Biochemist: A lysine in a loop of our target, a transcription factor zinc-finger domain-containing protein, meets both chains of the starting antibody Fv.

The target sequence is MKVLYKANDKLQFELEGSGQKEIFKELALIQEIFGEAKCGMCGSTNIKFVVRNVDGNDYYELRCSDCGAILAFGQHKKGGTLFPKRKDDNGNYLPHSGWHKWTKDKE

The starting design is VH: EVQLVQSGAEVKKPGSSVKVSCKASGGTFSAYAISWVRQAPGQGLEWMGVIFSKTGKANYAQKFQGRVTITADESTSTAYMELSSLRSEDTAVYYCARGRYESGSFYLLGYWGQGTLVTVSS VL: NFMLTQPHSVSESPGKTVTISCTRSSGSIGKTYVQWYQQRPGSAPTTVIYDDKKRPSGVPDRFSGSIDSSSNSASLTISGLKTEDEADYYCQSEDIYFIDVVFGGGTKLTVL

Here is the predicted structure of the unmutated complex.
Amino acid sequence: MKVLYKANDKLQFELEGSGQKEIFKELALIQEIFGEAKCGMCGSTNIKFVVRNVDGNDYYELRCSDCGAILAFGQHKKGGTLFPKRKDDNGNYLPHSGWHKWTKDKE
Amino acid sequence: EVQLVQSGAEVKKPGSSVKVSCKASGGTFSAYAISWVRQAPGQGLEWMGVIFSKTGKANYAQKFQGRVTITADESTSTAYMELSSLRSEDTAVYYCARGRYESGSFYLLGYWGQGTLVTVSS
Amino acid sequence: NFMLTQPHSVSESPGKTVTISCTRSSGSIGKTYVQWYQQRPGSAPTTVIYDDKKRPSGVPDRFSGSIDSSSNSASLTISGLKTEDEADYYCQSEDIYFIDVVFGGGTKLTVL
Repeated sequence: MKVLYKANDKLQFELEGSGQKEIFKELALIQEIFGEAKCGMCGSTNIKFVVRNVDGNDYYELRCSDCGAILAFGQHKKGGTLFPKRKDDNGNYLPHSGWHKWTKDKE
Repeated sequence: EVQLVQSGAEVKKPGSSVKVSCKASGGTFSAYAISWVRQAPGQGLEWMGVIFSKTGKANYAQKFQGRVTITADESTSTAYMELSSLRSEDTAVYYCARGRYESGSFYLLGYWGQGTLVTVSS
Repeated sequence: NFMLTQPHSVSESPGKTVTISCTRSSGSIGKTYVQWYQQRPGSAPTTVIYDDKKRPSGVPDRFSGSIDSSSNSASLTISGLKTEDEADYYCQSEDIYFIDVVFGGGTKLTVL
């Protein structure tokens, strides 16, 4: 079974799976990863994907091209799929949907 | 290269509102944040809020939340700051300032307007 | 939120060196960038240091900035003082998560 899914004005995905449940799972993952429409800091739609490699580990984030804020992605322990980091280490929601300024002392 | 030109001085009565304009020239307006900063006579600088001109999203310092409204008109490259319920303590010079995106700081105030004196007196 | 504390005034003779401190009350000063502004009487502020240590074009290299993480402070150092350096100086920083811009209280530099 093949499904053509347009996630937004710029991204289109061709999904291939053995059944409806497999395709549904793939759509849900695409929406979680690629569904971020606006920068949480300034509201811009001008968002780019960034991958940083640090000591052999990849760090996935969105960066606003207008204000420079970032949204970091975590990885699920099971399956290694990405999710947007919306909460701090204590489980409290971060302001601006997790978008924040780049911190210099971690570079 | 970039100039920020503000509206002229104003004299206001307590309880009224004031709206100060800030027009950018010599560069793009929409790629930057516009902050408003005031300075009472003989006092330091006080940040009031910011607008991201491309989206119209504004954020305010807690002290001014509920009394200040910051807007922008991208078509005219003009930002506005309106302060309501004026008191004598609001007598100050009001500056607009534009950040520079390429710095590590969102709010480097690299370009400043000339300032607008607002006097609140009965 | 946080506060930035500066000395109210400093003075020094021409040709000497002065350092103006800027201490952050909470949160690490090292996680964000510090700017320094100069304001002469009757004028709008101008930037003399940005991103902790960088000088805009036209600012002489006798202006320098530094960060001391152990005291949670920033410093502006002006060497070879000139009478034209007499002005008010403000530090400025921000929060990484909240949209919040904070100025120090300002320091009046007198060149005797």

What surrounds that lysine?

Structural biologist: Every structure and outcome here is computed, with nothing measured at the bench. Target Lys101 forms a salt bridge with VL Glu94 and lies against VL Ile96 and VH Phe106. Numbering is sequential along each chain, rather than by an antibody scheme, and residues without VH or VL belong to the target.

Biochemist: The first trial changes VH phenylalanine 106 to leucine and VL isoleucine 96 to leucine. The ring rests on Met41, Cys67, Gly68, Ala69 and Lys101; the isoleucine touches Lys101 and Thr103 and pairs backbones with Lys101. Keep, cut, or indifferent?

Structural biologist: Cut; predicted binding worsens. No reliable pose emerges, so I cannot assign the loss to either substitution.

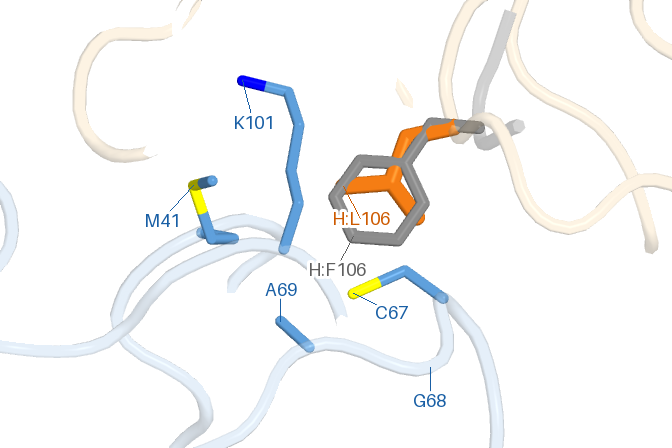
VH phenylalanine 106 to leucine, old side chain gray and new orange, with target Met41, Cys67 and Lys101 in blue. These views use one predicted model apiece and draw its polar contacts as dashes; some don't hold up in repeat predictions, and the text doesn't count them.

Biochemist: Next, VH threonine 55 to valine and VL glutamate 94 to histidine. The threonine hydrogen-bonds to the Cys42 backbone and touches Gly43; the glutamate pairs with Lys101. Would this improve on the running best?

Structural biologist: No, a predicted setback. The pose is uncertain, but valine lacks the hydroxyl and histidine the negative charge, so either missing polar contact might explain it.

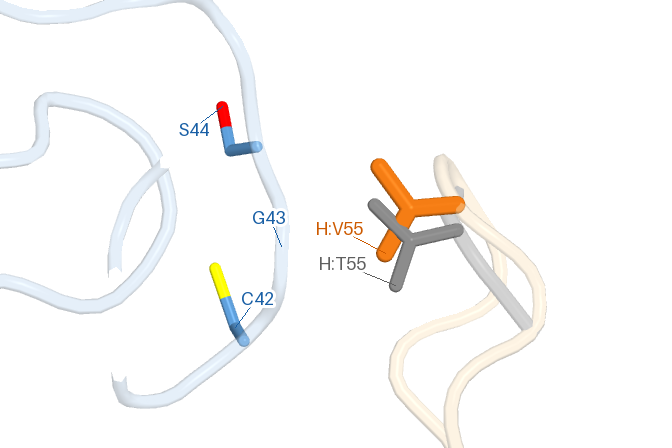
VH threonine 55 to valine, beside target Cys42, Gly43 and Ser44.

Biochemist: Take VH lysine 57 to tryptophan and VL tyrosine 97 to serine. The lysine hydrogen-bonds to the Gly40 and Met41 backbones, and the tyrosine lies against Leu94 and His100. Will this bind worse?

Structural biologist: Yes, worse by prediction, with no dependable placement. Losing the amine's hydrogen bonds or the tyrosine's packing could be responsible.

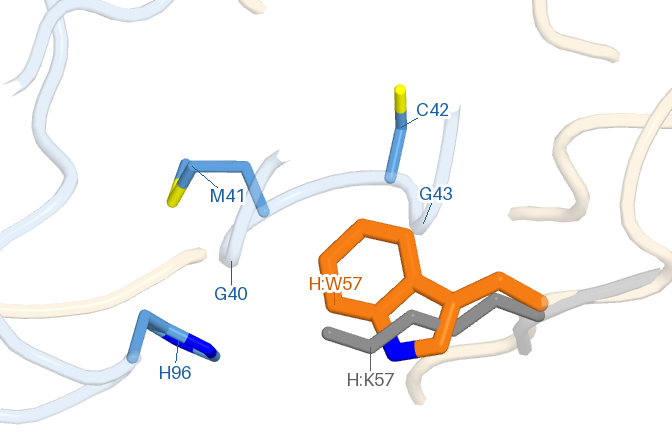
VH lysine 57 to tryptophan, overlaid on the earlier pose near target Gly40, Met41 and Cys42.

Biochemist: Now VH glycine 104 to glutamine, VH serine 105 to aspartate and VH phenylalanine 106 to serine. Only the phenylalanine has steady contacts, around Met41, Cys67 and Lys101. Your call?

Structural biologist: Indifferent; computed binding is flat. The geometry is unresolved, though the result suggests that the ring is not indispensable in this design.

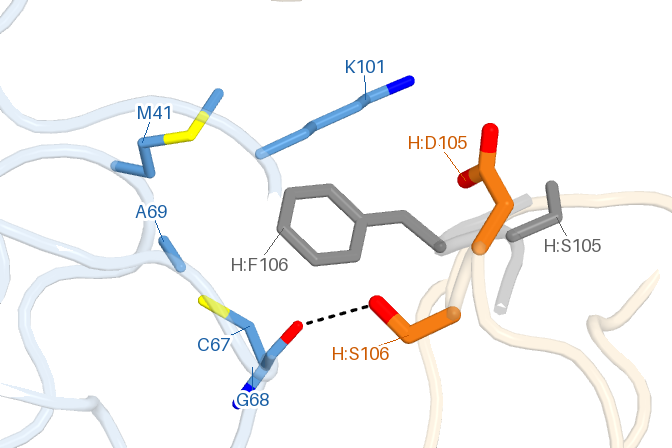
VH phenylalanine 106 to serine and VH serine 105 to aspartate, near target Met41, Cys67 and Lys101.

Biochemist: What about VH tyrosine 101 to threonine with VL isoleucine 96 to tryptophan? The tyrosine has no consistent partner, while the isoleucine meets Lys101 and Thr103. An improvement?

Structural biologist: No, a lateral change in the predictions. Without a trustworthy pose, I cannot say how the larger ring is accommodated. The starting design remains the running best.

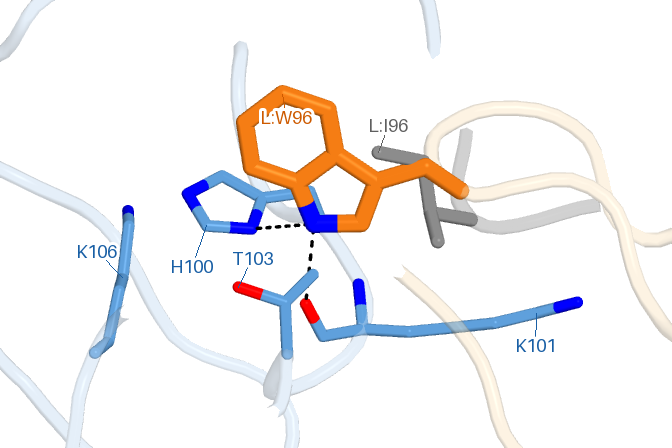
VL isoleucine 96 to tryptophan, with target His100, Lys101 and Thr103.

Biochemist: Then VH serine 105 to asparagine and VL isoleucine 99 to glycine. The serine makes no lasting contact; the isoleucine sits against Met41 and His96. Is binding going to weaken?

Structural biologist: No, it is predicted to be far better, and both substitutions carry forward. VH Asn105 grazes Lys101, and VL Gly99 only brushes Met41 and Lys101. Elsewhere, VH Asn59 gains a hydrogen bond to the Met41 backbone, while VL Lys31 meets Thr103 and pairs backbones with Lys104. VH Lys57 loses its bond to Gly40, and VH Phe106 leaves Ala69. Removing a branched side chain may let neighbouring loops settle closer, but neither substitution is tested alone.

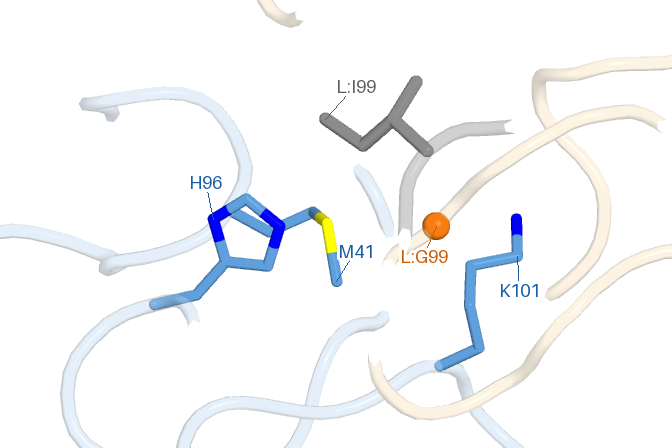
VL isoleucine 99 to glycine, near target Met41, His96 and Lys101.

Biochemist: On that background, consider VH tyrosine 107 to leucine and VL phenylalanine 98 to tyrosine. The former touches Lys101; the latter rests on Pro95, its backbone hydrogen-bonding to His96. Keep or cut?

Structural biologist: Indifferent; modelled binding is level, so neither is adopted. Both replacements preserve those contacts, which probably explains it.

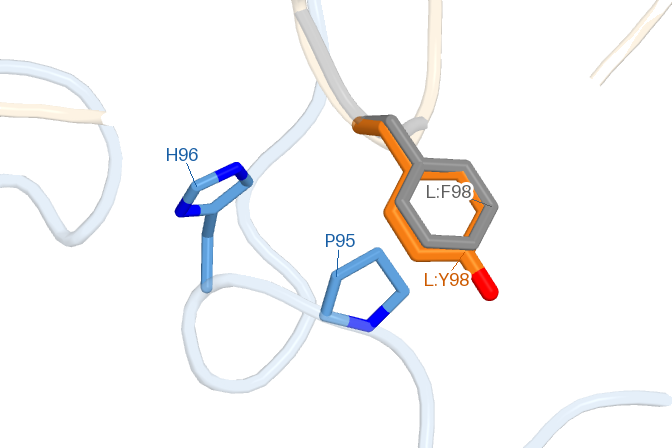
VL phenylalanine 98 to tyrosine, beside target Pro95 and His96.

Biochemist: Now VL phenylalanine 98 to tyrosine comes with VL threonine 32 to leucine. The ring starts on Pro95, and the threonine just reaches Lys104. Would swapping in this variant help?

Structural biologist: Yes, a predicted improvement, and it becomes the running best. VL Leu32 lies against Lys101 and Thr103, VL Tyr98 keeps the earlier contacts, and VL Ile96 shifts its packing from Lys101 to His100. Leucine plausibly suits the hydrocarbon portions of lysine and threonine, although its contribution is not isolated.

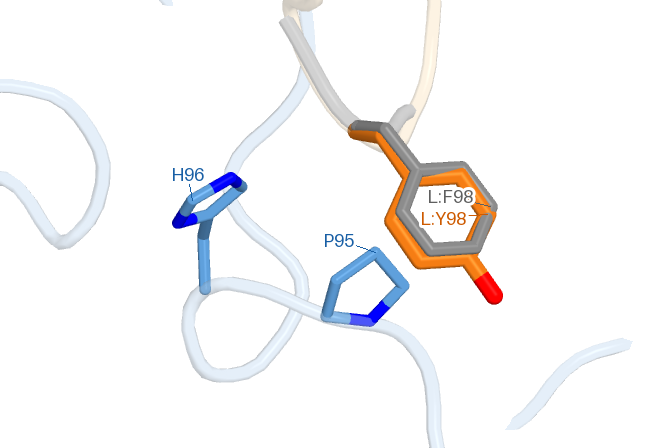
VL phenylalanine 98 to tyrosine, with target Pro95 and His96.

Biochemist: Next come VH tyrosine 107 to asparagine, VL proline 56 to arginine and VL valine 101 to alanine. Only the tyrosine consistently touches the target, at Lys101. Does this bind worse?

Structural biologist: No, better as computed, so all three stay. None of the new residues makes steady contact. However, the VH Gly104 backbone gains a hydrogen bond to Lys101, and VH Phe106 regains packing against Met41 and Lys101. I infer an indirect effect on loop shape, without knowing which substitution causes it.

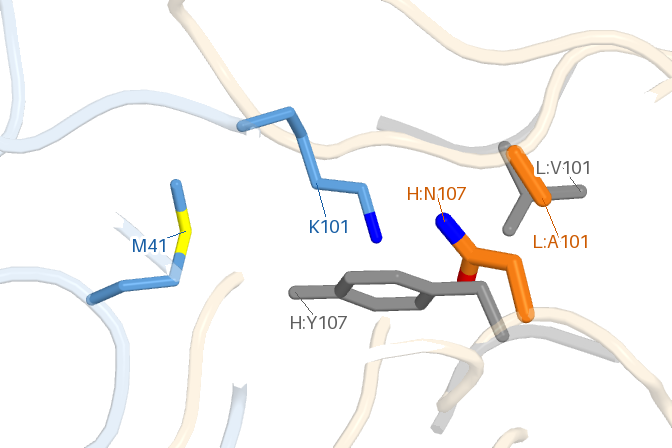
VH tyrosine 107 to asparagine and VL valine 101 to alanine, with target Met41 and Lys101.

Biochemist: Give me a call on VH asparagine 59 to tyrosine, VL leucine 32 to isoleucine and VL tyrosine 98 to leucine. Respectively, they contact the Met41 backbone and His96, Lys101 and Thr103, and Pro95 and His96.

Structural biologist: Indifferent; expected binding is flat, and the running best stands. VH Tyr59 keeps His96 but loses the hydrogen bond, VL Ile32 keeps only Lys101, and VL Leu98 retains both partners. New packing of VL Tyr33 against Trp102 may offset the losses.

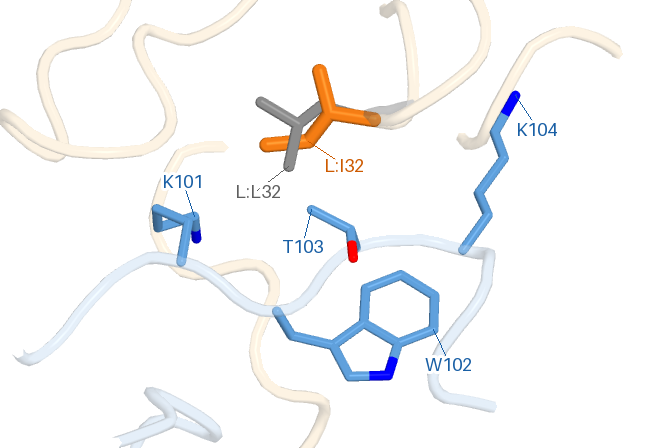
VL leucine 32 to isoleucine, near target Lys101, Trp102 and Thr103.

Biochemist: Consider VH serine 103 to leucine, VH glycine 104 to arginine and VL tyrosine 97 to histidine. The serine skims Asp66, the glycine's backbone bonds to Cys67 and Lys101, and the tyrosine covers Leu94, Pro95 and His100. Is this a step up?

Structural biologist: No, a predicted sideways move, and it is left behind. VH Leu103 brushes Asp66 and Cys67, VH Arg104 loses the Cys67 bond, and VL His97 loses His100. Both VH Arg104 and VL Tyr33 reach Trp102, so gains and losses may cancel.

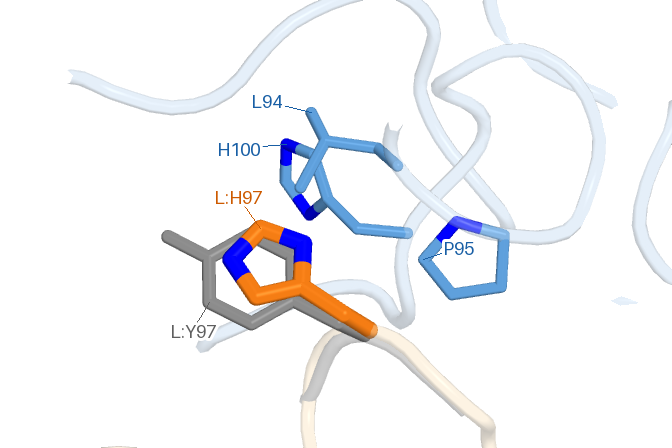
VL tyrosine 97 to histidine, beside target Leu94, Pro95 and His100.

Biochemist: How about VL leucine 32 to aspartate and VL glycine 99 to glutamate? The leucine rests on Lys101 and Thr103; the glycine lightly contacts Met41 and Lys101. Will binding suffer?

Structural biologist: Yes, it is predicted to be far worse, with no reliable pose. Despite the nearby lysines, these carboxylates may be costly to bury, or may remove useful packing and crowd the interface.

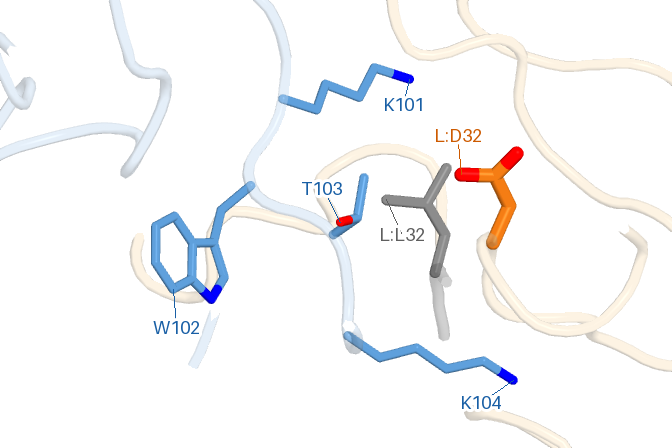
VL leucine 32 to aspartate, near target Lys101, Thr103 and Lys104.

Biochemist: Then VH tyrosine 101 to arginine and VL tyrosine 98 to phenylalanine. The first now lies against Cys42, Asp66 and Cys67; the second contacts Pro95 and His96. Keep, cut, or indifferent?

Structural biologist: Indifferent; modelled binding hardly moves, and neither is retained. VL Phe98 keeps its contacts, suggesting the hydroxyl matters little. VH Arg101 merely grazes Asp66 and Cys67, and the contacts do not explain why that loss is tolerated.

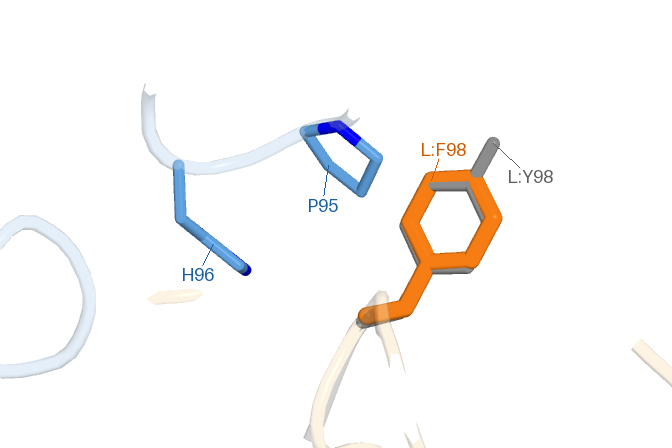
VL tyrosine 98 to phenylalanine, beside target Pro95 and His96.

Biochemist: Take VH lysine 57 to tyrosine, VL glutamate 94 to tryptophan and VL tyrosine 97 to serine. The lysine again bonds to the Gly40 backbone, the glutamate pairs with Lys101, and the tyrosine spans Leu94, Pro95 and His100. Would this beat the running best?

Structural biologist: No, a computed setback. VH Tyr57 touches Met41, Cys42 and Gly43 without the hydrogen bond, VL Trp94 meets Lys101 without the salt bridge, and VL Ser97 keeps only Pro95. VH Gly104 and VH Phe106 give up Lys101 and gain backbone bonds to Gly68 and Cys67, respectively. The new contacts apparently cannot replace the old, though the blame cannot be divided.

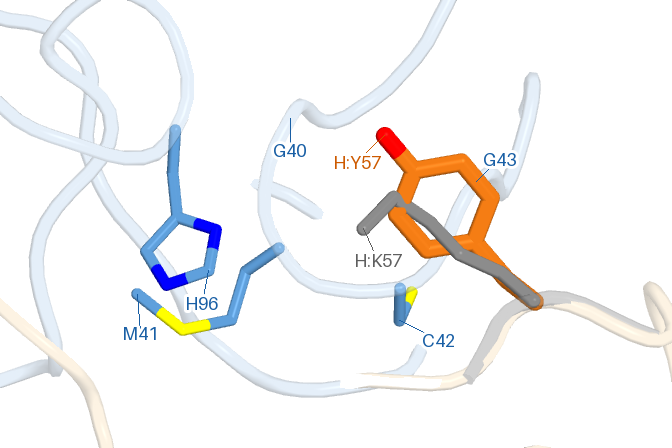
VH lysine 57 to tyrosine, with target Gly40, Met41, Cys42 and Gly43.

Biochemist: Which design is best overall?

Structural biologist: The one carrying VH Asn105, VH Asn107, VL Leu32, VL Arg56, VL Tyr98, VL Gly99 and VL Ala101. It is predicted to bind far better than the start, with a confidently modelled interface.

Its sequence is VH: EVQLVQSGAEVKKPGSSVKVSCKASGGTFSAYAISWVRQAPGQGLEWMGVIFSKTGKANYAQKFQGRVTITADESTSTAYMELSSLRSEDTAVYYCARGRYESGNFNLLGYWGQGTLVTVSS VL: NFMLTQPHSVSESPGKTVTISCTRSSGSIGKLYVQWYQQRPGSAPTTVIYDDKKRRSGVPDRFSGSIDSSSNSASLTISGLKTEDEADYYCQSEDIYYGDAVFGGGTKLTVL

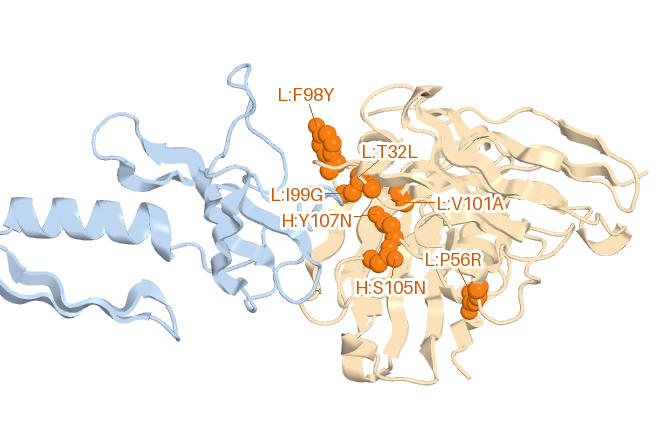
The whole final complex, target pale blue and binder pale orange, with side chains that differ from the start as orange spheres.

Biochemist: So what does this target want from a binder?

Structural biologist: The predictions favor acidic partners for its lysines, VL Glu94 for Lys101 and VL Asp52 for Lys104, alongside backbone pairing from VL Ile96 and VL Lys31. They favor aliphatic packing at VL 32, a ring at VL 97, and an aromatic residue or leucine at VL 98 against Pro95. VH Thr55, VH Lys57 and VH Asn59 offer hydrogen bonds to the backbone from Gly40 to Cys42, while VH Lys54 pairs with Asp66.

Because the substitutions come in groups, the cautions are inferences: keep VL 99 small, avoid adding acids at VL 32 and VL 99 together, and avoid trading the polar contacts of VH 55, VH 57 or VL 94 for packing alone.